Substitutions in a minibinder directed at a RES family NAD+ phosphorylase

Target, a RES family NAD+ phosphorylase from Synechococcales: MRAWRLSKARYAGDLTGQGAAREGQRWNQPGQRAVYLGLTPEITVLEVLVHLNGVLTAPLVLSAYEVPDRSDLITKADPAALPEGWDAIPHGQASAAFGGDWLREGQQLGLVLPSVVVPQARNLLLNPLHPAMEQVALVHQEPFQLDTRLA

Starting binder: SERFFRGIRKRTAVLALMLGETEDSLQRIKAFRAEHLARLEATPPEDRQEAFYAFLRALRDFSRELGQ

Predicted structure:
């Protein structure tokens, strides 16, 4: 399957998940490594804008990754089965504990989760400690400029 | 600060790209943007972070309704 990330060029090859571990994010606790990708290019732009308000002046790249798409590696979370408050803004412990338990169990490579801001869109949470992470490959990059006509 | 106004404009622009497929949906997105820019303008600077979270919650509910 294809997944995308919008980042500075120097981070496009970084699949360690250390950035997410510093303070935790929606689906991981502080100290847990996690990689956040979008299942469409457009949702990755929106997610960066929510998270990185001050970075929009830096040159960005849109990176595409090939991710192994087997049922033993990738789970799709049922939105109706997610814990109450998973979609809180700002994010809270409901989603962080849910994703944190999934990361700690370490049984799968990826978890498909709804985007909070655009619930029809999907993000992909990767466990960078899973052995199948070696099969995740950066396959395309292009320079990205936020179209000022859309601003 | 200026970044919250920019944040509203950019997020609603991305929403228009994703969900603004008809003239009606595009006009609704533009009205939504104008409303939230005006609310932020009326908000004291020290309260704008919280107003921006309120905008994000409203954006979530609005995008859900548009996608039906």
């Amino acid at each position: 399957m294809r997944a995308w990330r919008l980042s500075k060029a120097r981070y496009a090859g970084d699949l360690t998940g250390q950035g997410a571990a510093r303070e935790g994010q929606r689906w991981n606790q502080p100290g847990q490594r996690a990689v956040y990708l979008g299942l469409t290019p457009e949702i990755t732009v929106l997610e960066v804008l929510v998270h990185l308000n001050g970075v929009l002046t830096a040159p960005l790249v849109l990176s595409a990754y090939e991710v192994p798409d087997r049922s033993d590696l990738i789970t799709k979370a049922d939105p109706a089965a997610l814990p109450e408050g998973w979609d809180a803004i700002p994010h809270g412990q409901a989603s962080a504990a849910f994703g944190g338990d999934w990361l700690r169990e370490g049984q799968q490579l990826g978890l498909v989760l709804p985007s909070v801001v655009v619930p029809q869109a999907r993000n992909l949470l990767l466990n960078p400690l899973h052995p199948a992470m070696e099969q995740v490959a950066l396959v395309h990059q292009e320079p990205f400029q936020l179209d000022t006509r859309l601003a | 600060s200026e970044r919250f106004f920019r944040g509203i404009r950019k997020r609603t622009a991305v929403l228009a790209l994703m969900l603004g497929e008809t003239e009606d949906s595009l006009q609704r997105i533009k009205a939504f943007r104008a409303e939230h820019l005006a609310r932020l303008e009326a908000t004291p600077p020290e309260d704008r972070q919280e107003a921006f979270y309120a905008f994000l919650r409203a954006l979530r509910d609005f995008s859900r309704e548009l996608g039906q």

All structures and changes in binding described here are computational predictions, not laboratory measurements.

(1) R57S/R64H alters helix 3 of the starting binder, where Arg57 packs against target Ile89 and hydrogen-bonds to its backbone, and Arg64 rests on target Pro119. The binder ends up with worse predicted binding, so the starting sequence remains the working design. The variant cannot be placed reliably on the target. The shorter side chains may fail to reach this loop surface, but that is conjecture.

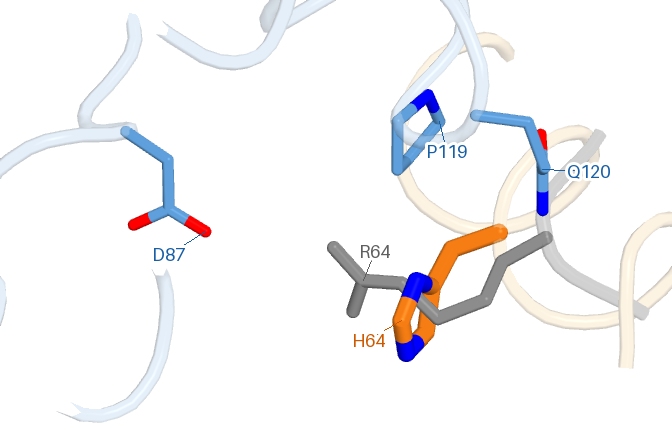
R64H near target Asp87, Pro119 and Gln120, with the old side chain in gray, the new one in orange and target residues in blue. Only one of the repeated predictions is pictured each time, with dashes for its possible hydrogen bonds; the text goes by what most predictions agree on, which may be fewer bonds.

(2) R9L/M18Q changes two helix 1 residues: Arg9, which touches target Ala151, and Met18, which lies against target Glu42 and Val118. Carrying both, the binder is predicted to bind much like the working design, and the pair is not kept. Its position on the target is uncertain, so this says little about what either site tolerates.

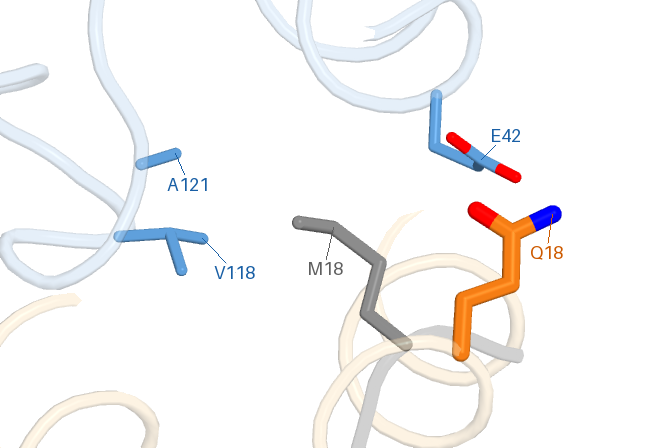
M18Q, overlaid on the earlier design's pose, near target Glu42, Val118 and Ala121.

(3) L26F/Y53L replaces Leu26 in helix 2, which has no consistent target contact, and Tyr53 in helix 3, which covers target Ile89 and Pro90. The variant gains predicted affinity and becomes the working design. Phe26 reaches target Arg149 and Leu150, and binder Arg33 hydrogen-bonds to the backbone of target Ala151. Leu53 makes no lasting contact, and binder Arg60 loses its salt bridge to target Asp87. New packing on the target's C-terminal loop may outweigh these losses, although the changes are not separated.

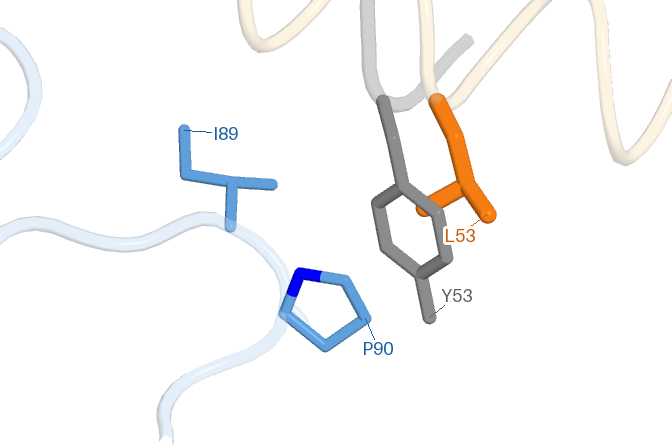
Y53L beside target Ile89 and Pro90.

(4) F4W/R60Q changes Phe4 in helix 1, which does not regularly touch the target, and Arg60 in helix 3, which packs on target Ile89 and Val116 and hydrogen-bonds to the Asp87 backbone. The predicted verdict is essentially no change, and neither is retained. Trp4 also lacks consistent contact. Gln60 preserves the arginine's interactions and adds a hydrogen bond to the target Val116 backbone, suggesting that a long, neutral donor can serve here.

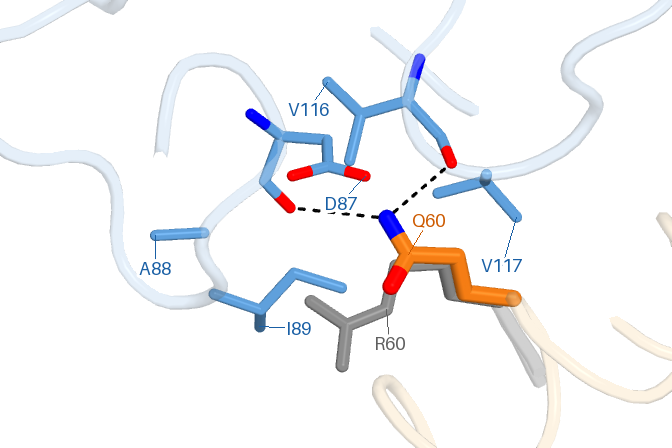
R60Q among target Asp87, Ala88, Ile89, Val116 and Val117.

(5) F4Y/R11M alters Phe4, still without regular contact, and Arg11 in helix 1, which lies on target Leu46 and Leu49 and hydrogen-bonds to the Leu49 backbone. The calculations indicate that the pair strongly favors complex formation, and both enter the working design. Met11 keeps the leucine contacts without the hydrogen bond, while Tyr4 only grazes target Asn53. Binder Phe52 and Ser63 gain packing on target Gly54 and Val118, respectively. Methionine plausibly suits this nonpolar helix face because it avoids burying a charge, though Tyr4 may contribute.

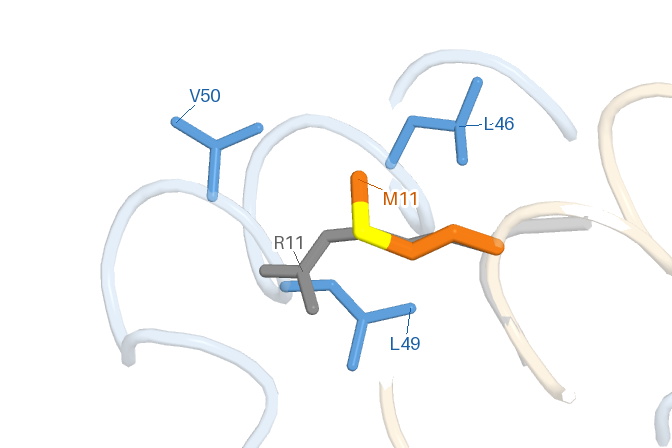
R11M against target Leu46, Leu49 and Val50.

(6) K10D/F26L replaces Lys10 in helix 1, which brushes target Leu49, Leu56 and Leu146, and removes the Phe26 ring from target Arg149 and Leu150. The binder ends up with about the same predicted binding, so the working design stands. Asp10 packs on target Leu49 and Leu146, whereas Leu26 loses contact. Either the changes offset each other or the ring matters less than its contacts suggest.

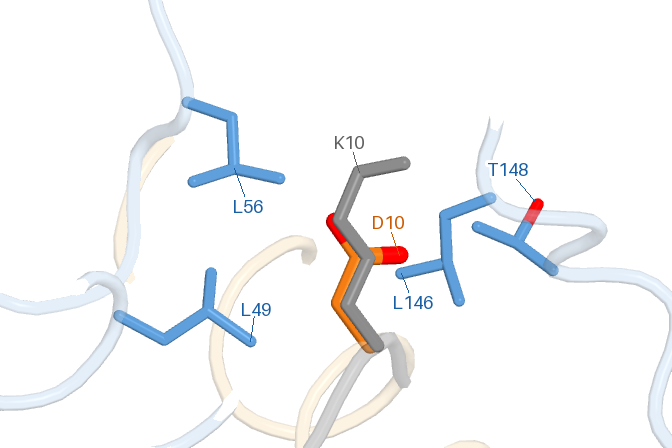
K10D near target Leu49, Leu56, Leu146 and Thr148.

(7) R3Y/I29M changes Arg3 in helix 1, which rests on target Val55, and Ile29 in helix 2, in marginal contact with target Leu150. With these changes, the binder is predicted to bind far worse than the working design, and they are discarded. Tyr3 touches target Val55 and Thr57, but Met29 has no stable contact. Binder Ala16 leaves target Leu150, and binder Leu17 leaves target Glu42 and Thr148, which may reflect poorer seating of helix 1.

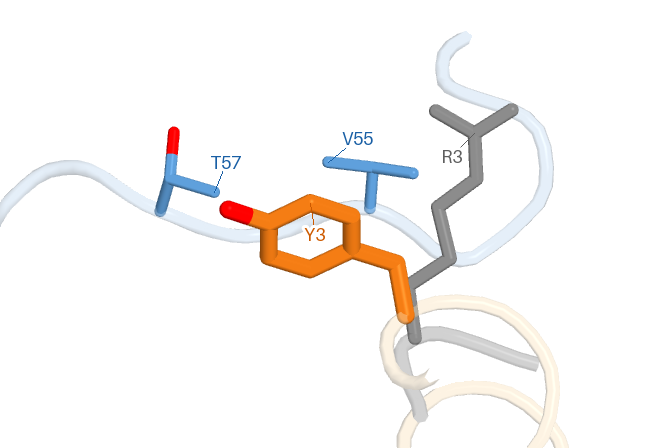
R3Y beside target Val55 and Thr57.

(8) K10F/L59Y places aromatic rings at Lys10, loosely touching the same three target leucines, and at Leu59 in helix 3, which skims target Val117. The variant loses a great deal of predicted affinity and is dropped. Phe10 contacts target Val45, Leu49, Leu56, Phe144 and Leu146, and Tyr59 packs on Val117. However, binder Val14 loses target Val45 and Leu146, and binder Leu17 loses target Thr148. The rings may secure their own contacts by displacing their neighbors.

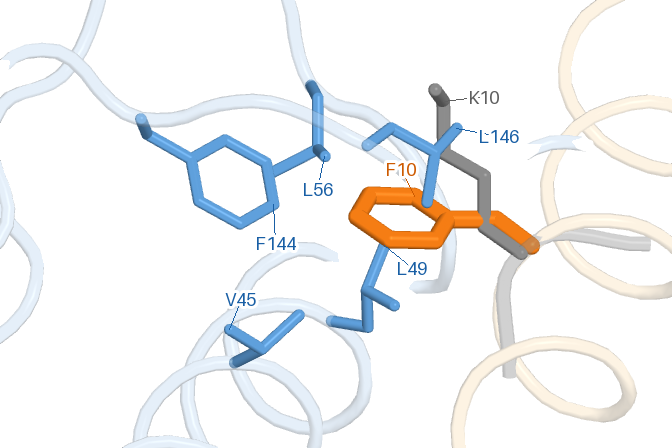
K10F among target Val45, Leu49, Leu56, Phe144 and Leu146.

(9) K10N/L53Y again replaces the lightly engaged Lys10 and restores tyrosine in place of Leu53, which now touches target Pro90. The predicted verdict is improvement, and both changes are carried forward. Asn10 packs on target Leu49 and Leu146 and hydrogen-bonds to the Gly54 backbone. Tyr53 covers target Ile89 and Pro90 again, and the salt bridge from binder Arg60 to target Asp87 returns. A compact amide at position 10 and a broader side chain over the proline could each help, despite some lost packing further along helix 1.

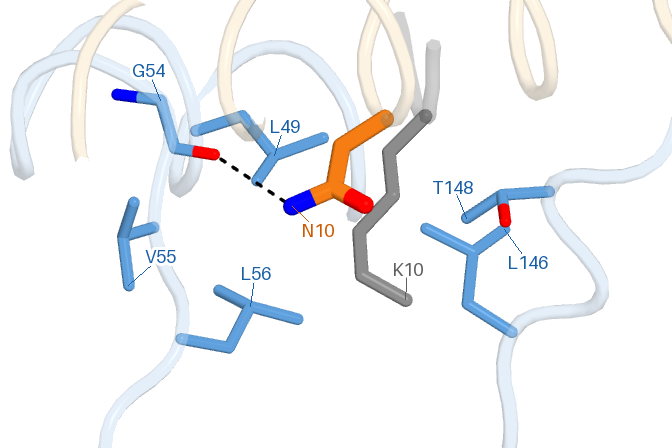
K10N near target Leu49, Gly54, Val55, Leu56 and Leu146.

(10) F52L/G67I changes two helix 3 residues: Phe52, lying on target Asn53, and Gly67, just within reach of target Gln120. The calculations indicate that this disfavors complex formation, and it is not adopted. Leu52 retains the Asn53 contact and Ile67 packs on Gln120, but binder Ala13 and Arg33 lose their interactions with target Thr148. These distant losses suggest a shift in the binder's position, whose cause the local contacts do not reveal.

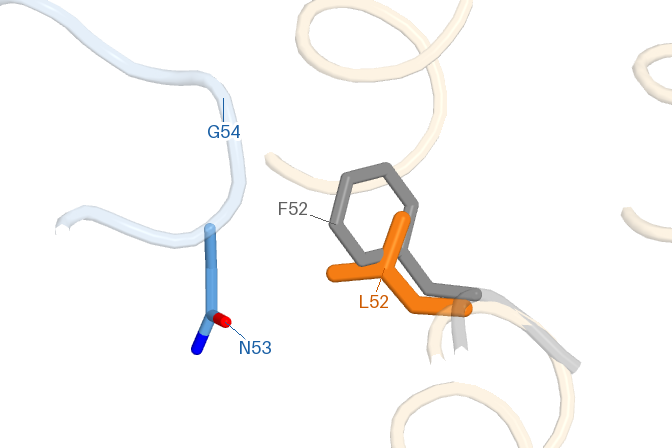
F52L beside target Asn53 and Gly54.

(11) R6M/L56W replaces Arg6 in helix 1, which packs on target Val55, and Leu56 in helix 3, which contacts target Val50 and Ile89. Predicted binding ends up much worse, leaving the working design unchanged. Met6 only brushes target Gly54 and Val55, while Trp56 keeps both of leucine's partners. The indole may be too large for this site, although the contacts alone do not account for so large a decline.

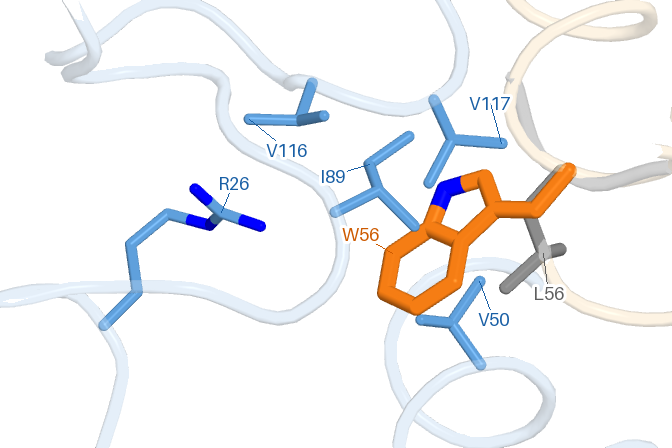
L56W near target Arg26, Val50, Ile89, Val116 and Val117.

(12) L19F/L56I changes Leu19 in helix 1, which grazes target Val118 and Gln120, and Leu56, still against target Val50 and Ile89. Carrying this pair, the binder is expected to bind better, and it becomes the working design. Phe19 packs on Val118, and Ile56 keeps only Ile89. Binder Arg3 gains a hydrogen bond to the target Asn53 backbone, and binder Val14 regains target Val45. The ring may cover exposed nonpolar surface while the branched isoleucine lets the helices settle, but neither effect is isolated.

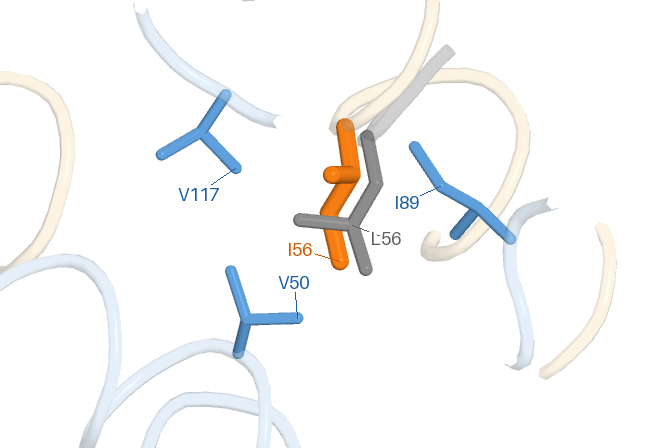
L56I near target Val50, Ile89 and Val117.

(13) G7H/R64I alters Gly7 in helix 1, in slight contact with target Gly54, and Arg64, on target Pro119. The variant's predicted affinity falls sharply, and it is set aside. His7 contacts target Leu49, Leu52 and Val55, and Ile64 stays on Pro119. Binder Arg3 and Asn10 lose their hydrogen bonds to the target backbone from Leu52 to Gly54. Glycine probably permits a close approach that histidine obstructs, though losing Arg64 may also matter.

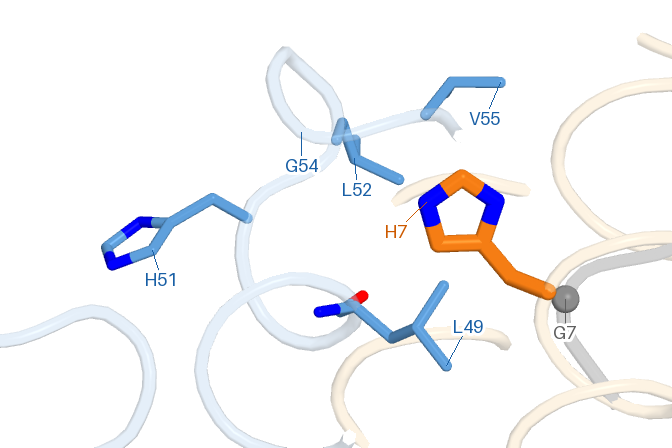
G7H near target Leu49, His51, Leu52, Gly54 and Val55.

(14) R3K/R6E replaces two arginines that pack on target Val55, with Arg3 also hydrogen-bonding to the backbone of target Leu52 and Asn53. The predicted verdict is no appreciable change, and the arginines stay. Lys3 keeps the packing without the hydrogen bonds, and Glu6 makes only glancing contact with target Gly54 and Val55. Those bonds, and the positive charge at position 6, therefore appear dispensable in this combination.

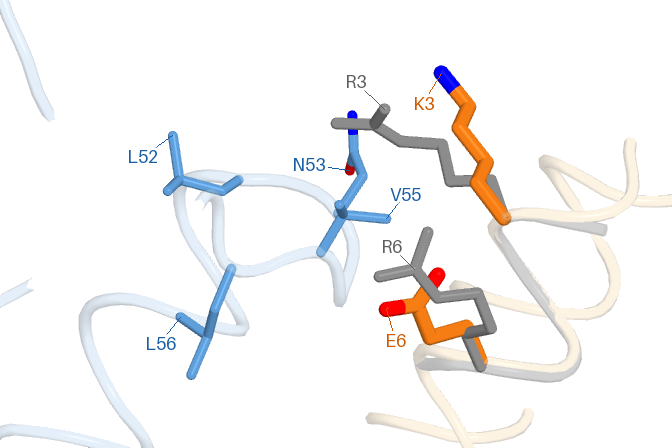
R3K/R6E near target Leu52, Asn53, Val55 and Leu56.

(15) R3T/S63F changes the same Arg3 together with Ser63 in helix 3, which packs on target Val118 and hydrogen-bonds to the Val117 backbone and, through its own backbone, to target Gln120. The calculations indicate that the pair strongly disfavors complex formation, and it is discarded. Thr3 scarcely reaches target Val55. Phe63 contacts target Leu46 and Val118 but forms neither hydrogen bond, and binder Met11 loses Leu46. The ring likely intrudes on the central packing while removing a polar anchor; shortening residue 3 may add to the cost.

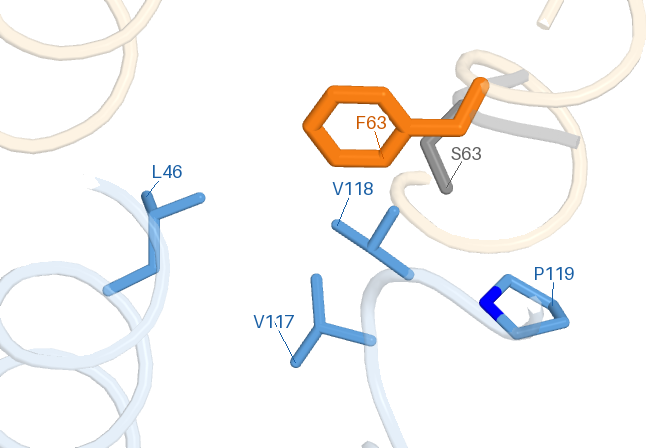
S63F near target Leu46, Val117, Val118 and Pro119.

(16) V14H/G67T replaces Val14 in helix 1, nestled among target Glu42, Val45, Leu46 and Leu146, and Gly67, at the edge of target Gln120. The binder ends up with weaker predicted binding, and the pair is not kept. His14 hydrogen-bonds to the target Glu42 backbone and packs on Val45, Leu46 and Leu49, while Thr67 hydrogen-bonds to Gln120. However, position 14 loses Leu146, and binder Arg3 loses its contacts with the target. A larger, polar ring in this mostly nonpolar site may displace helix 1.

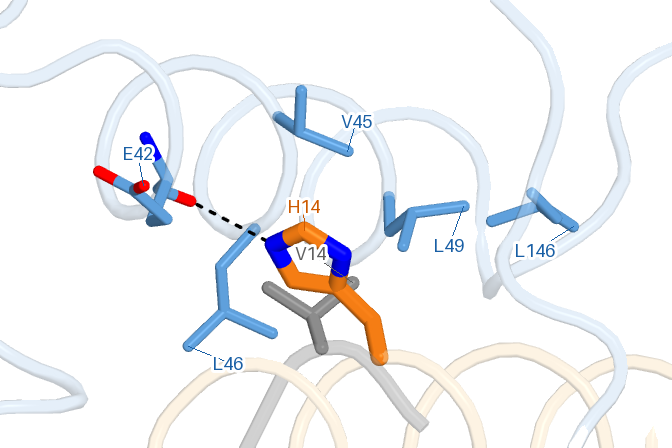
V14H among target Glu42, Val45, Leu46, Leu49 and Leu146.

The best design overall is variant 12, which carries F4Y/K10N/R11M/L19F/L26F/L56I relative to the start. It has a confidently modelled interface and is predicted to bind far better than the starting binder.

Final binder: SERYFRGIRNMTAVLALMFGETEDSFQRIKAFRAEHLARLEATPPEDRQEAFYAFIRALRDFSRELGQ

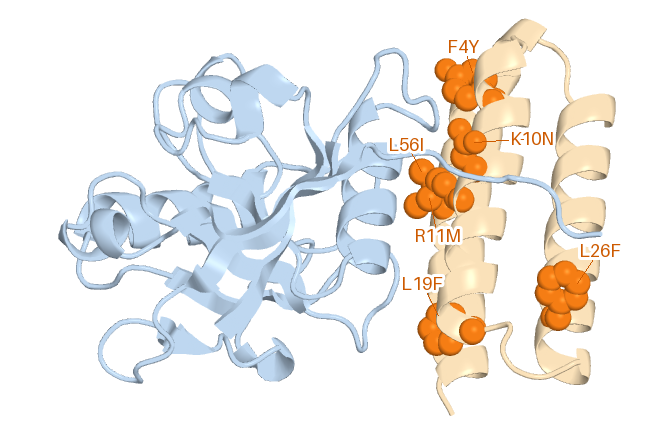
The final complex, with the target in pale blue, the binder in pale orange and side chains that differ from the start as orange spheres.

Because all changes come in pairs, preferences at single positions are inferences. On helix 1, the predictions favor uncharged, moderately sized side chains against target Val45, Leu46, Leu49 and Leu146: methionine at binder position 11, valine at 14 and asparagine at 10, which also bonds to the target Gly54 backbone. They favor glycine at 7, a long basic residue at 3, and Met18 and Phe19 over target Val118. On helix 2, Phe26, Lys30 and Arg33 hold the target loop around Leu150, although the ring may be optional.

On helix 3, the predictions favor Tyr53, an aliphatic residue at 56 and Arg57 around target Ile89 and Pro90, a long hydrogen-bond donor at 60 for target Asp87, a small polar residue at 63 beside target Val117, and Arg64 on target Pro119. They argue against larger rings at binder positions 7, 10, 14, 56, 59 and 63, and show no benefit from enlarging Gly67. Extra contacts at one residue often accompany weaker predicted binding when the surrounding interface gives way.